Designing an antibody against HlyU

An arginine on a helix of HlyU, a bacterial transcriptional activator, meets an antibody in three ways at once: a glutamate pairs with its charge, a valine and a tyrosine lie against it, and its backbone takes part in a hydrogen bond. The site around it mixes acidic side chains with nonpolar patches.

The target sequence is MPYLKGAPMNLQEMEKNSAKAVVLLKAMANERRLQILCMLLDNELSVGELSSRLELSQSALSQHLAWLRRDGLVNTRKEAQTVFYTLSSTEVKAMIELLHRLYCQANQ

The starting antibody Fv is VH: QVQLQQWGAGLLKPSETLSLTCAVYGGSIFARLWSWIRQPPGKGLEWIGEILPGVKPYYNPSLKSRVTMSVDTSKNQFSLKVSSVTAADTAVYFCARSRKYYRGMGVWGKGTTVTVSS VL: QSVLTQPPSASGTPGQRVSISCSGSSSNIGRNDVWWYQQLPGTAPKLLIFRNNKRPSGVPDRFSGSKSGTSASLAISGLRSEDEADYYCAALDSSNYAVVFGTGTKVTVL

Co-folded model of the target and the binder:
């Protein structure tokens, strides 16, 4: 009966999945947030490192990081007074890897 | 299983430019922190700098005025240049990559000996 | 030109415990993770400890790290002849985002 176990996906499930996708796409649809996510793809970086490398004020960076935290796309770890960020979303990682393949590797 | 192979001229005269290249095999250069480290004969390790592709590199402040690092994504390579060398730049030079999710340098090249003649 | 301070040497007999100190500042060890590297003679360094006290796969549990304030320590328990090497601590310095290495400690197994 494996076919019947997967068959009854209702409209509410489809709408919920689309809403989750839109949340992720909206979080990525900002040049600065996309840069932050790219830097965090396989790395752990502090707020200071992100601010300095992107040449953003810490207040501007904090707003972007708050958005990413609210949407569950990043995790934090505290070491003494330093806050480190990592990417938590497998979907964001997959999207960045896809964009890299489509736009960067295709020219090669 | 990423491997790093490095090369460049090993004997230089004072005032010349040191140029080293590190090629990445078994993985992509994308989305990682890539470093150069040197070790003068009989001395300790000195970090030269690190680069994240597409982002401005960071350099050791004591070397910053003479150091340039770059990435060539089409060749899967990254490079180091040190201008105006002196005998003090004589060292073994290593390239290295961070571990996934950790700042430690987990993969190292075998080193290139650079000698600046007096 | 920041540097982390380590004793130049440490020694012990097989089976003993050897500890290596690493002294830094509030801008490096005081704010950031400490790494330790082992460098066997004639070879490239190898990552031994990350995040103060974590071991990469393949590093024996007789190697341990700790951190307190602006100082860190590497301990080698059950010392073996193959542990004879140079050991370096390292940390990011938050004042300039440069990595600083320790001065290095040569461990000799007597």
């Amino acid at each position: 009966m494996p076919y019947l176990k997967g068959a009854p996906m209702n409209l509410q499930e489809m709408e919920k999945n689309s809403a989750k996708a839109v949340v992720l796409l909206k979080a990525m649809a900002n040049e600065r947030r996309l840069q932050i996510l790219c830097m965090l793809l396989d790395n752990e970086l502090s707020v200071g490192e992100l601010s300095s490398r992107l040449e953003l004020s810490q207040s501007a960076l904090s707003q972007h990081l708050a958005w990413l935290r609210r949407d569950g796309l990043v995790n934090t770890r505290k070491e003494a007074q330093t806050v480190f960020y990592t990417l938590s979303s497998t979907e964001v990682k997959a999207m960045i890897e896809l964009l890299h393949r489509l736009y960067c590797q295709a020219n090669q | 299983q990423v491997q790093l192979q490095q090369w460049g001229a090993g004997l230089l005269k004072p005032s010349e430019t040191l140029s080293l290249t590190c090629a990445v095999y078994g993985g992509s250069i994308f989305a990682r922190l890539w470093s150069w480290i040197r070790q003068p004969p009989g001395k300790g390790l000195e970090w030269i700098g690190e680069i994240l592709p597409g982002v401005k590199p960071y350099y050791n402040p004591s070397l910053k005025s003479r150091v340039t690092m770059s990435v060539d994504t089409s060749k899967n390579q990254f490079s180091l240049k040190v201008s105006s060398v002196t005998a003090a730049d004589t060292a073994v030079y290593f390239c290295a990559r961070s571990r996934k999710y950790y700042r430690g340098m987990g993969v190292w090249g075998k080193g290139t000996t650079v000698t600046v003649s007096s | 030109q920041s540097v982390l301070t380590q004793p130049p040497s440490a020694s012990g007999t097989p089976g003993q415990r050897v500890s290596i100190s690493c002294s830094g500042s509030s801008s490096n060890i005081g704010r950031n993770d400490v790494w330790w590297y082992q460098q066997l003679p004639g070879t490239a360094p190898k990552l031994l400890i990350f995040r103060n006290n974590k071991r990469p796969s393949g590093v024996p549990d007789r190697f341990s790290g700790s951190k307190s304030g602006t100082s860190a320590s590497l301990a080698i328990s059950g010392l073996r002849s193959e542990d004879e090497a140079d050991y370096y601590c390292a940390a990011l310095d938050s004042s300039n985002y440069a990595v600083v290495f320790g001065t290095g400690t040569k461990v000799t197994v007597l």

All structures here are computed models, and the binding outcomes are predictions drawn from them, not measurements. Numbering runs sequentially along each chain. Antibody residues are marked heavy or light, and the others, such as that arginine, R53, belong to the target. Each mutant is built on the running best and compared with it.

What's the binding verdict on light R51H? No real change is predicted. In CDR-L2, the arginine forms a salt bridge with target E44 but also lies against the similarly charged R77. Histidine keeps that packing and hydrogen-bonds to both, so losing an attraction may be offset by easing a repulsion. The starting design remains the running best.

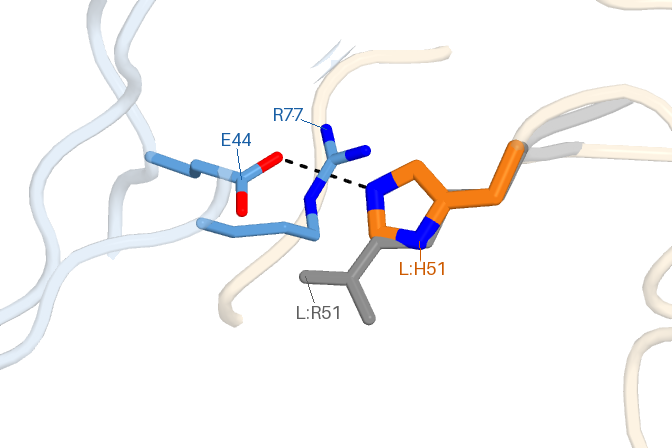
Light R51H is shown with the old side chain in gray, the new one in orange, and target E44 and R77 in blue. In every panel, a dashed line is a polar contact in that particular model; only those that persist from model to model count as bonds in the text.

Does heavy F30N/light R51H weaken the interaction? Yes, predicted binding falls sharply. Heavy F30 in CDR-H1 rests on target L41, I96 and H100, and the mutant cannot be placed reliably on the target. Since light R51H alone is tolerated, the likely cause is putting a small polar asparagine on this largely nonpolar patch.

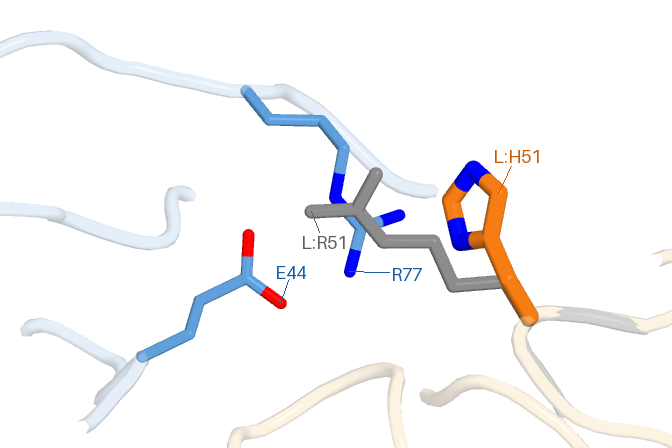
Light R51H is overlaid on the earlier pose beside target E44 and R77.

Does heavy F30I/R32Y damage binding? It does, and severely in the prediction. Isoleucine stays nonpolar but lacks the flat ring of heavy F30, while tyrosine cannot reproduce the salt bridge from heavy R32 to target D42. No dependable binding arrangement emerges, and either loss could be responsible.

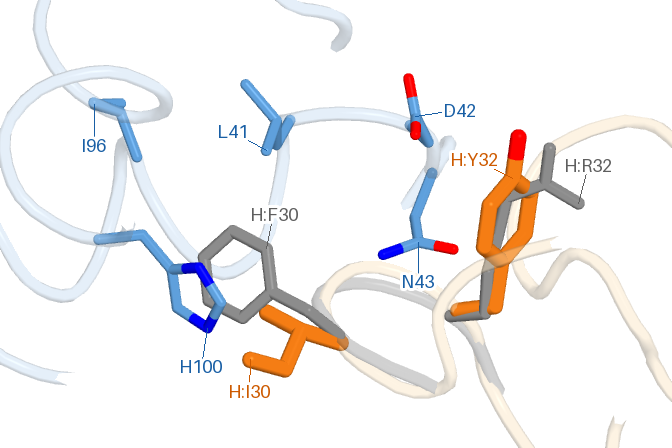
Heavy F30I/R32Y is overlaid on the earlier pose near target L41, D42, I96 and H100.

Is heavy Y58L predicted to bind more strongly? Yes, it appears to. The CDR-H2 tyrosine lies against target R53 and hydrogen-bonds to S52 and the R53 backbone. Leucine keeps only the packing, and light N52 also loses its hydrogen bond to target E79. These contacts do not explain the gain, though hydrogen bonds often add little where water can replace them. This mutant becomes the running best.

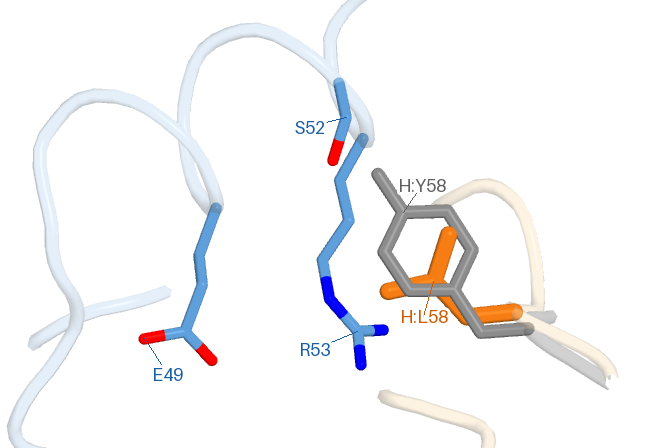
Heavy Y58L appears with target E49, S52 and R53.

What's the verdict on light N32D/R51N? Unfavorable: weaker binding is expected. Light N32 in CDR-L1 only grazes target E79, T82 and F84, whereas aspartate settles against F84. Asparagine at light 51 gives up the E44 salt bridge and most contact with R77. That shorter reach, or a new negative charge near E79, may account for the decline.

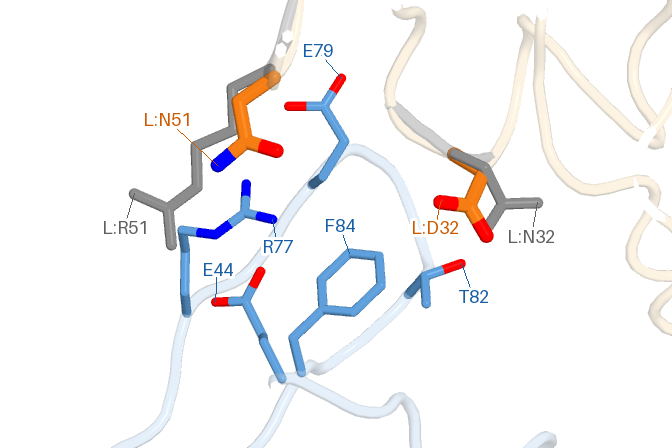
Light N32D/R51N appears with target E44, R77, E79, T82 and F84.

Does heavy A31S/S98N weaken the interaction? Yes, the modeled interaction weakens. Serine at heavy 31 keeps alanine's contact with target L41 and its backbone hydrogen bond to N43, and adds packing and a hydrogen bond with D42. In CDR-H3, heavy S98 brushes N43, while asparagine makes no lasting contact. The contacts offer no clear reason for the loss.

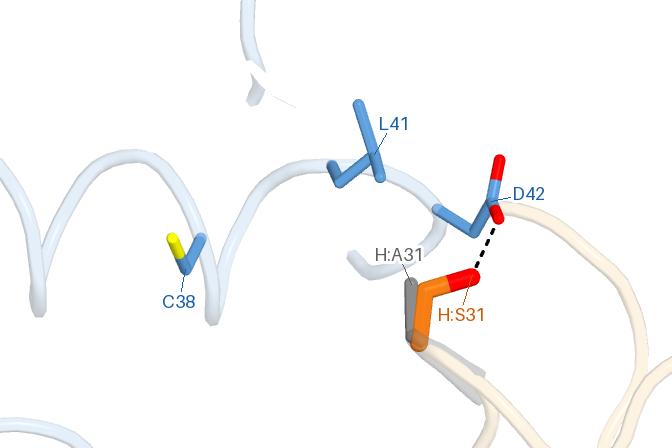
Heavy A31S appears with target C38, L41 and D42.

Is binding harmed by heavy F30Y/Y101W? It is; predicted binding suffers greatly. Heavy Y101 in CDR-H3 lies against target D42, and their backbones share a hydrogen bond. Tryptophan adds bulk there, while tyrosine at heavy 30 brings a hydroxyl to the L41 patch. The model is too uncertain to show which fits poorly.

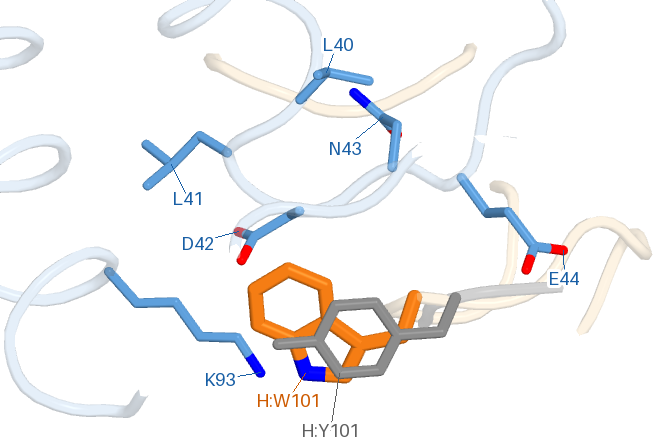
Heavy Y101W appears with target L40 through E44 and K93.

Is heavy F30Y/K56W predicted to bind more strongly? No, it appears to bind far more weakly, with no trustworthy placement. Tryptophan removes the charge that heavy K56 in CDR-H2 pairs with target E55. Heavy F30Y is common to this mutant and the previous one, which makes it a suspect without isolating it.

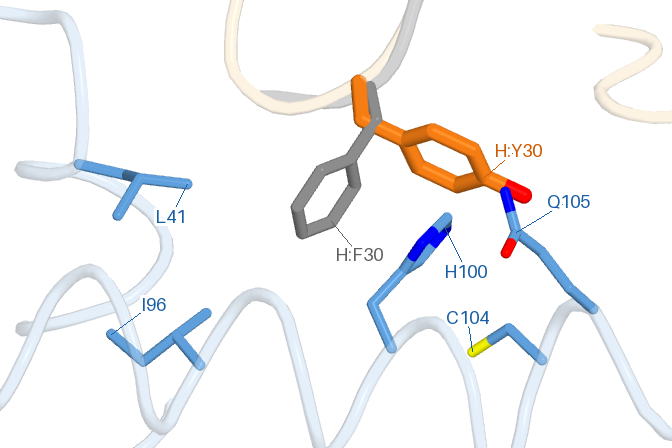
Heavy F30Y is overlaid on the earlier pose near target L41, I96 and H100.

How does binding fare with heavy K100H/light D33Y? Badly: it is predicted to be much weaker. Heavy K100 in CDR-H3 lies against target D42, near the positive K93. Light D33 forms a salt bridge with R77, near the negative E44 and E79. Each substitution removes a charge with both attractive and repulsive neighbors, and the new contacts cannot be modeled reliably.

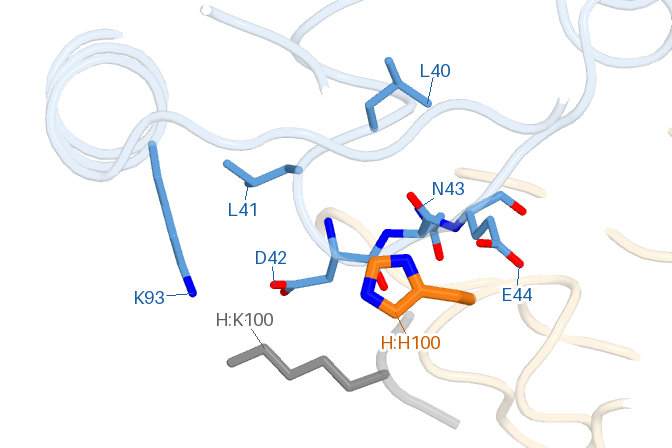
Heavy K100H is overlaid on the earlier pose near target D42, E44 and K93.

Does heavy K100H alone weaken the interaction? Yes, by a large computed margin, again without a settled placement. This substitution is enough for a severe loss, which leaves the effect of light D33Y unknown. Lysine's length and charge probably suit the acidic loop around target D42 better than a short, mostly neutral ring.

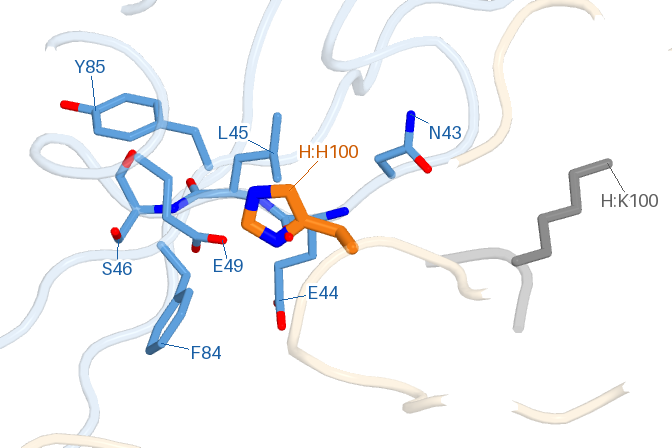
Heavy K100H is overlaid on the earlier pose near target N43, E44, L45 and E49.

Does light R31S/Y97L damage binding? It doesn't; predicted binding improves. Serine in CDR-L1 drops arginine's hydrogen bond to target Q81 but keeps the backbone bond to T82. Leucine in CDR-L3 still covers G48 and E49, though no longer S52. Elsewhere, heavy K56 gains packing and a backbone hydrogen bond with R53, heavy E50 loses its packing there, and heavy Y101 hydrogen-bonds to K93. The smaller side chains may let the antibody seat better, and both join the running best.

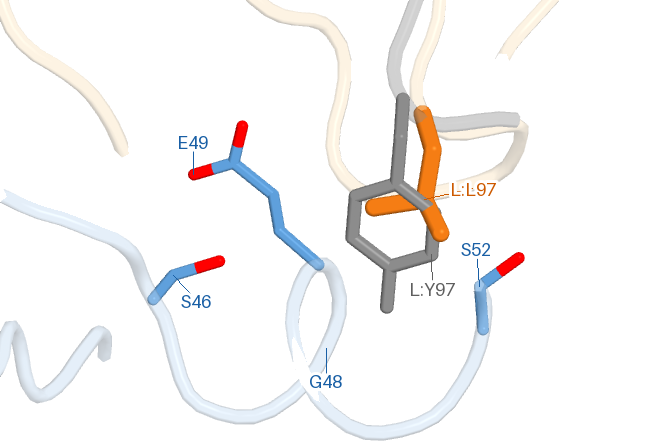
Light Y97L appears with target S46, G48, E49 and S52.

Is light R51Y/N52K predicted to bind more strongly? Yes, it appears stronger. Tyrosine gives up the salt bridge to target E44 but lies against R77 without charge repulsion. Lysine forms a salt bridge with E79, which asparagine scarcely reaches. Heavy Y101 also gains contact with N43, while heavy K56 loses one backbone hydrogen bond to R53. Better charge matching is a plausible reason, though neither substitution can be credited alone. Both are carried forward.

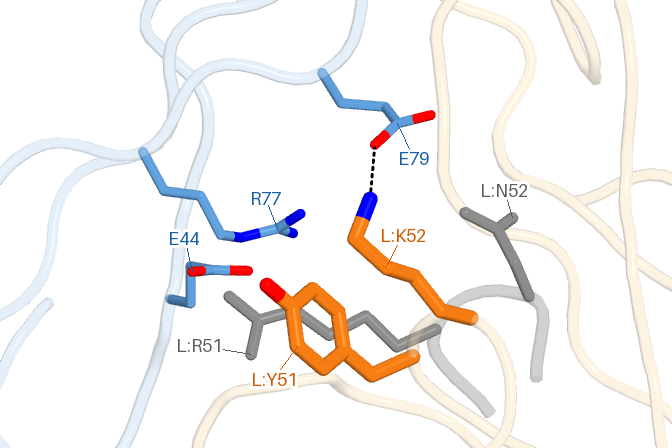
Light R51Y/N52K appears with target E44, R77 and E79.

What's the binding verdict on heavy V55G? Strongly unfavorable: far weaker binding is predicted. This CDR-H2 valine nestles against target M39 and R53, and glycine holds neither. The antibody shifts, and heavy Y101 loses its contacts with D42 and N43. Valine seems to brace the wider interface, and glycine's flexibility may add to the disturbance.

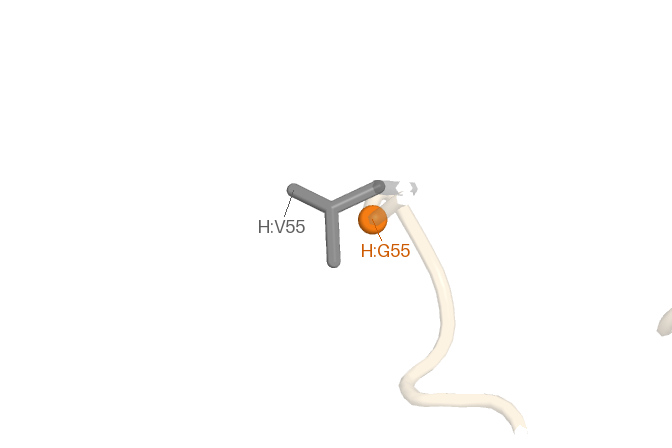
Heavy V55G is shown with the old binder overlaid on the new pose.

Does light N32T/L97Q weaken the interaction? Yes, it is expected to. Threonine turns a glancing contact with target T82 into packing, and glutamine stays on G48 and E49 while adding a hydrogen bond to the E49 backbone. Heavy K56 and heavy K100 gain backbone bonds to R53 and E44, respectively, but heavy Y101 leaves D42 and N43 for T86. That departure may outweigh the gains.

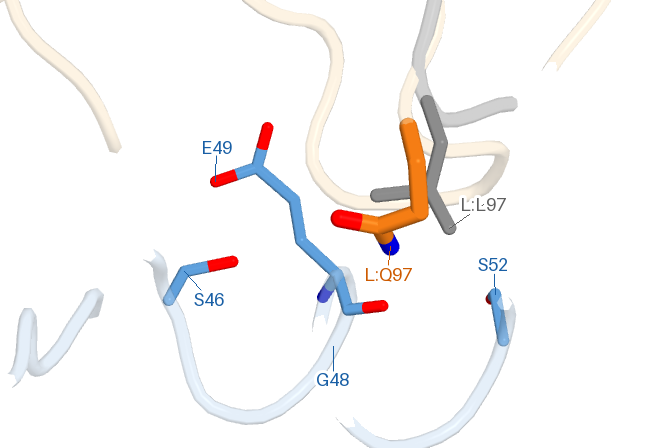
Light L97Q appears with target S46, G48, E49 and S52.

Does heavy L33V/L58M hurt binding? It does; computed binding drops steeply, and the complex becomes uncertain. Heavy L33 touches target N43 and L45, which the shorter valine may not reach. Methionine is more flexible than the leucine it replaces against R53. Their separate effects remain unknown.

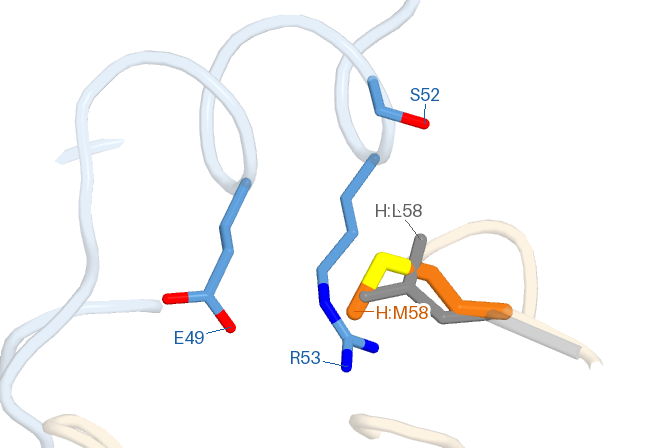
Heavy L58M is overlaid on the earlier pose near target E49, S52 and R53.

The best design overall carries heavy Y58L and light R31S/R51Y/N52K/Y97L. Its interface is modeled with confidence, and it is predicted to bind far better than the start.

Its sequence is VH: QVQLQQWGAGLLKPSETLSLTCAVYGGSIFARLWSWIRQPPGKGLEWIGEILPGVKPLYNPSLKSRVTMSVDTSKNQFSLKVSSVTAADTAVYFCARSRKYYRGMGVWGKGTTVTVSS VL: QSVLTQPPSASGTPGQRVSISCSGSSSNIGSNDVWWYQQLPGTAPKLLIFYKNKRPSGVPDRFSGSKSGTSASLAISGLRSEDEADYYCAALDSSNLAVVFGTGTKVTVL

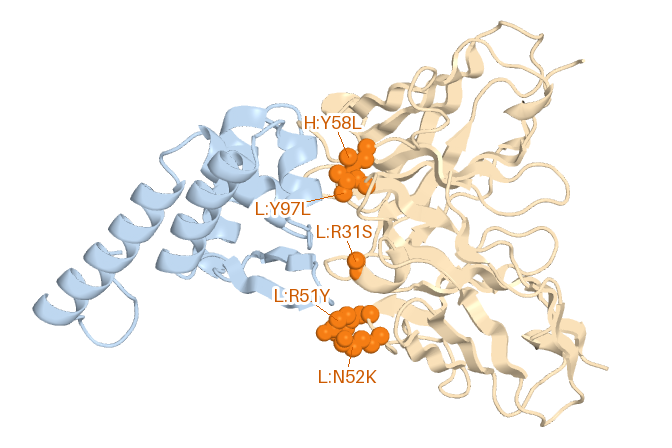
The final complex shows the target in pale blue and the antibody in pale orange, with substituted side chains as orange spheres.

What, then, does HlyU want from a binder? On the heavy chain, the predictions favor nonpolar packing: phenylalanine at 30 against target L41 and H100, leucine at 33 against N43 and L45, valine at 55 against M39 and R53, and leucine at 58 against R53. They also favor heavy K100 and heavy Y101 seated on target D42, where the lysine forms a salt bridge in the final model. The evidence is most direct at heavy 55, 58 and 100, each of which is changed alone. Heavy E50, K56 and R103 retain their salt bridges to target R53, E55 and E49, respectively.

On the light chain, the predictions favor a side chain at 51 large enough to lie against target R77, such as tyrosine, together with lysine at 52 for E79. They also favor serine at 31, whose backbone meets T82, together with leucine at 97 over G48 and E49. They argue against replacing heavy F30, stripping the side chain from heavy V55 or trading heavy K100 for histidine. They also caution against adding hydrogen bonds for their own sake, since mutants that gain them here can still lose predicted affinity.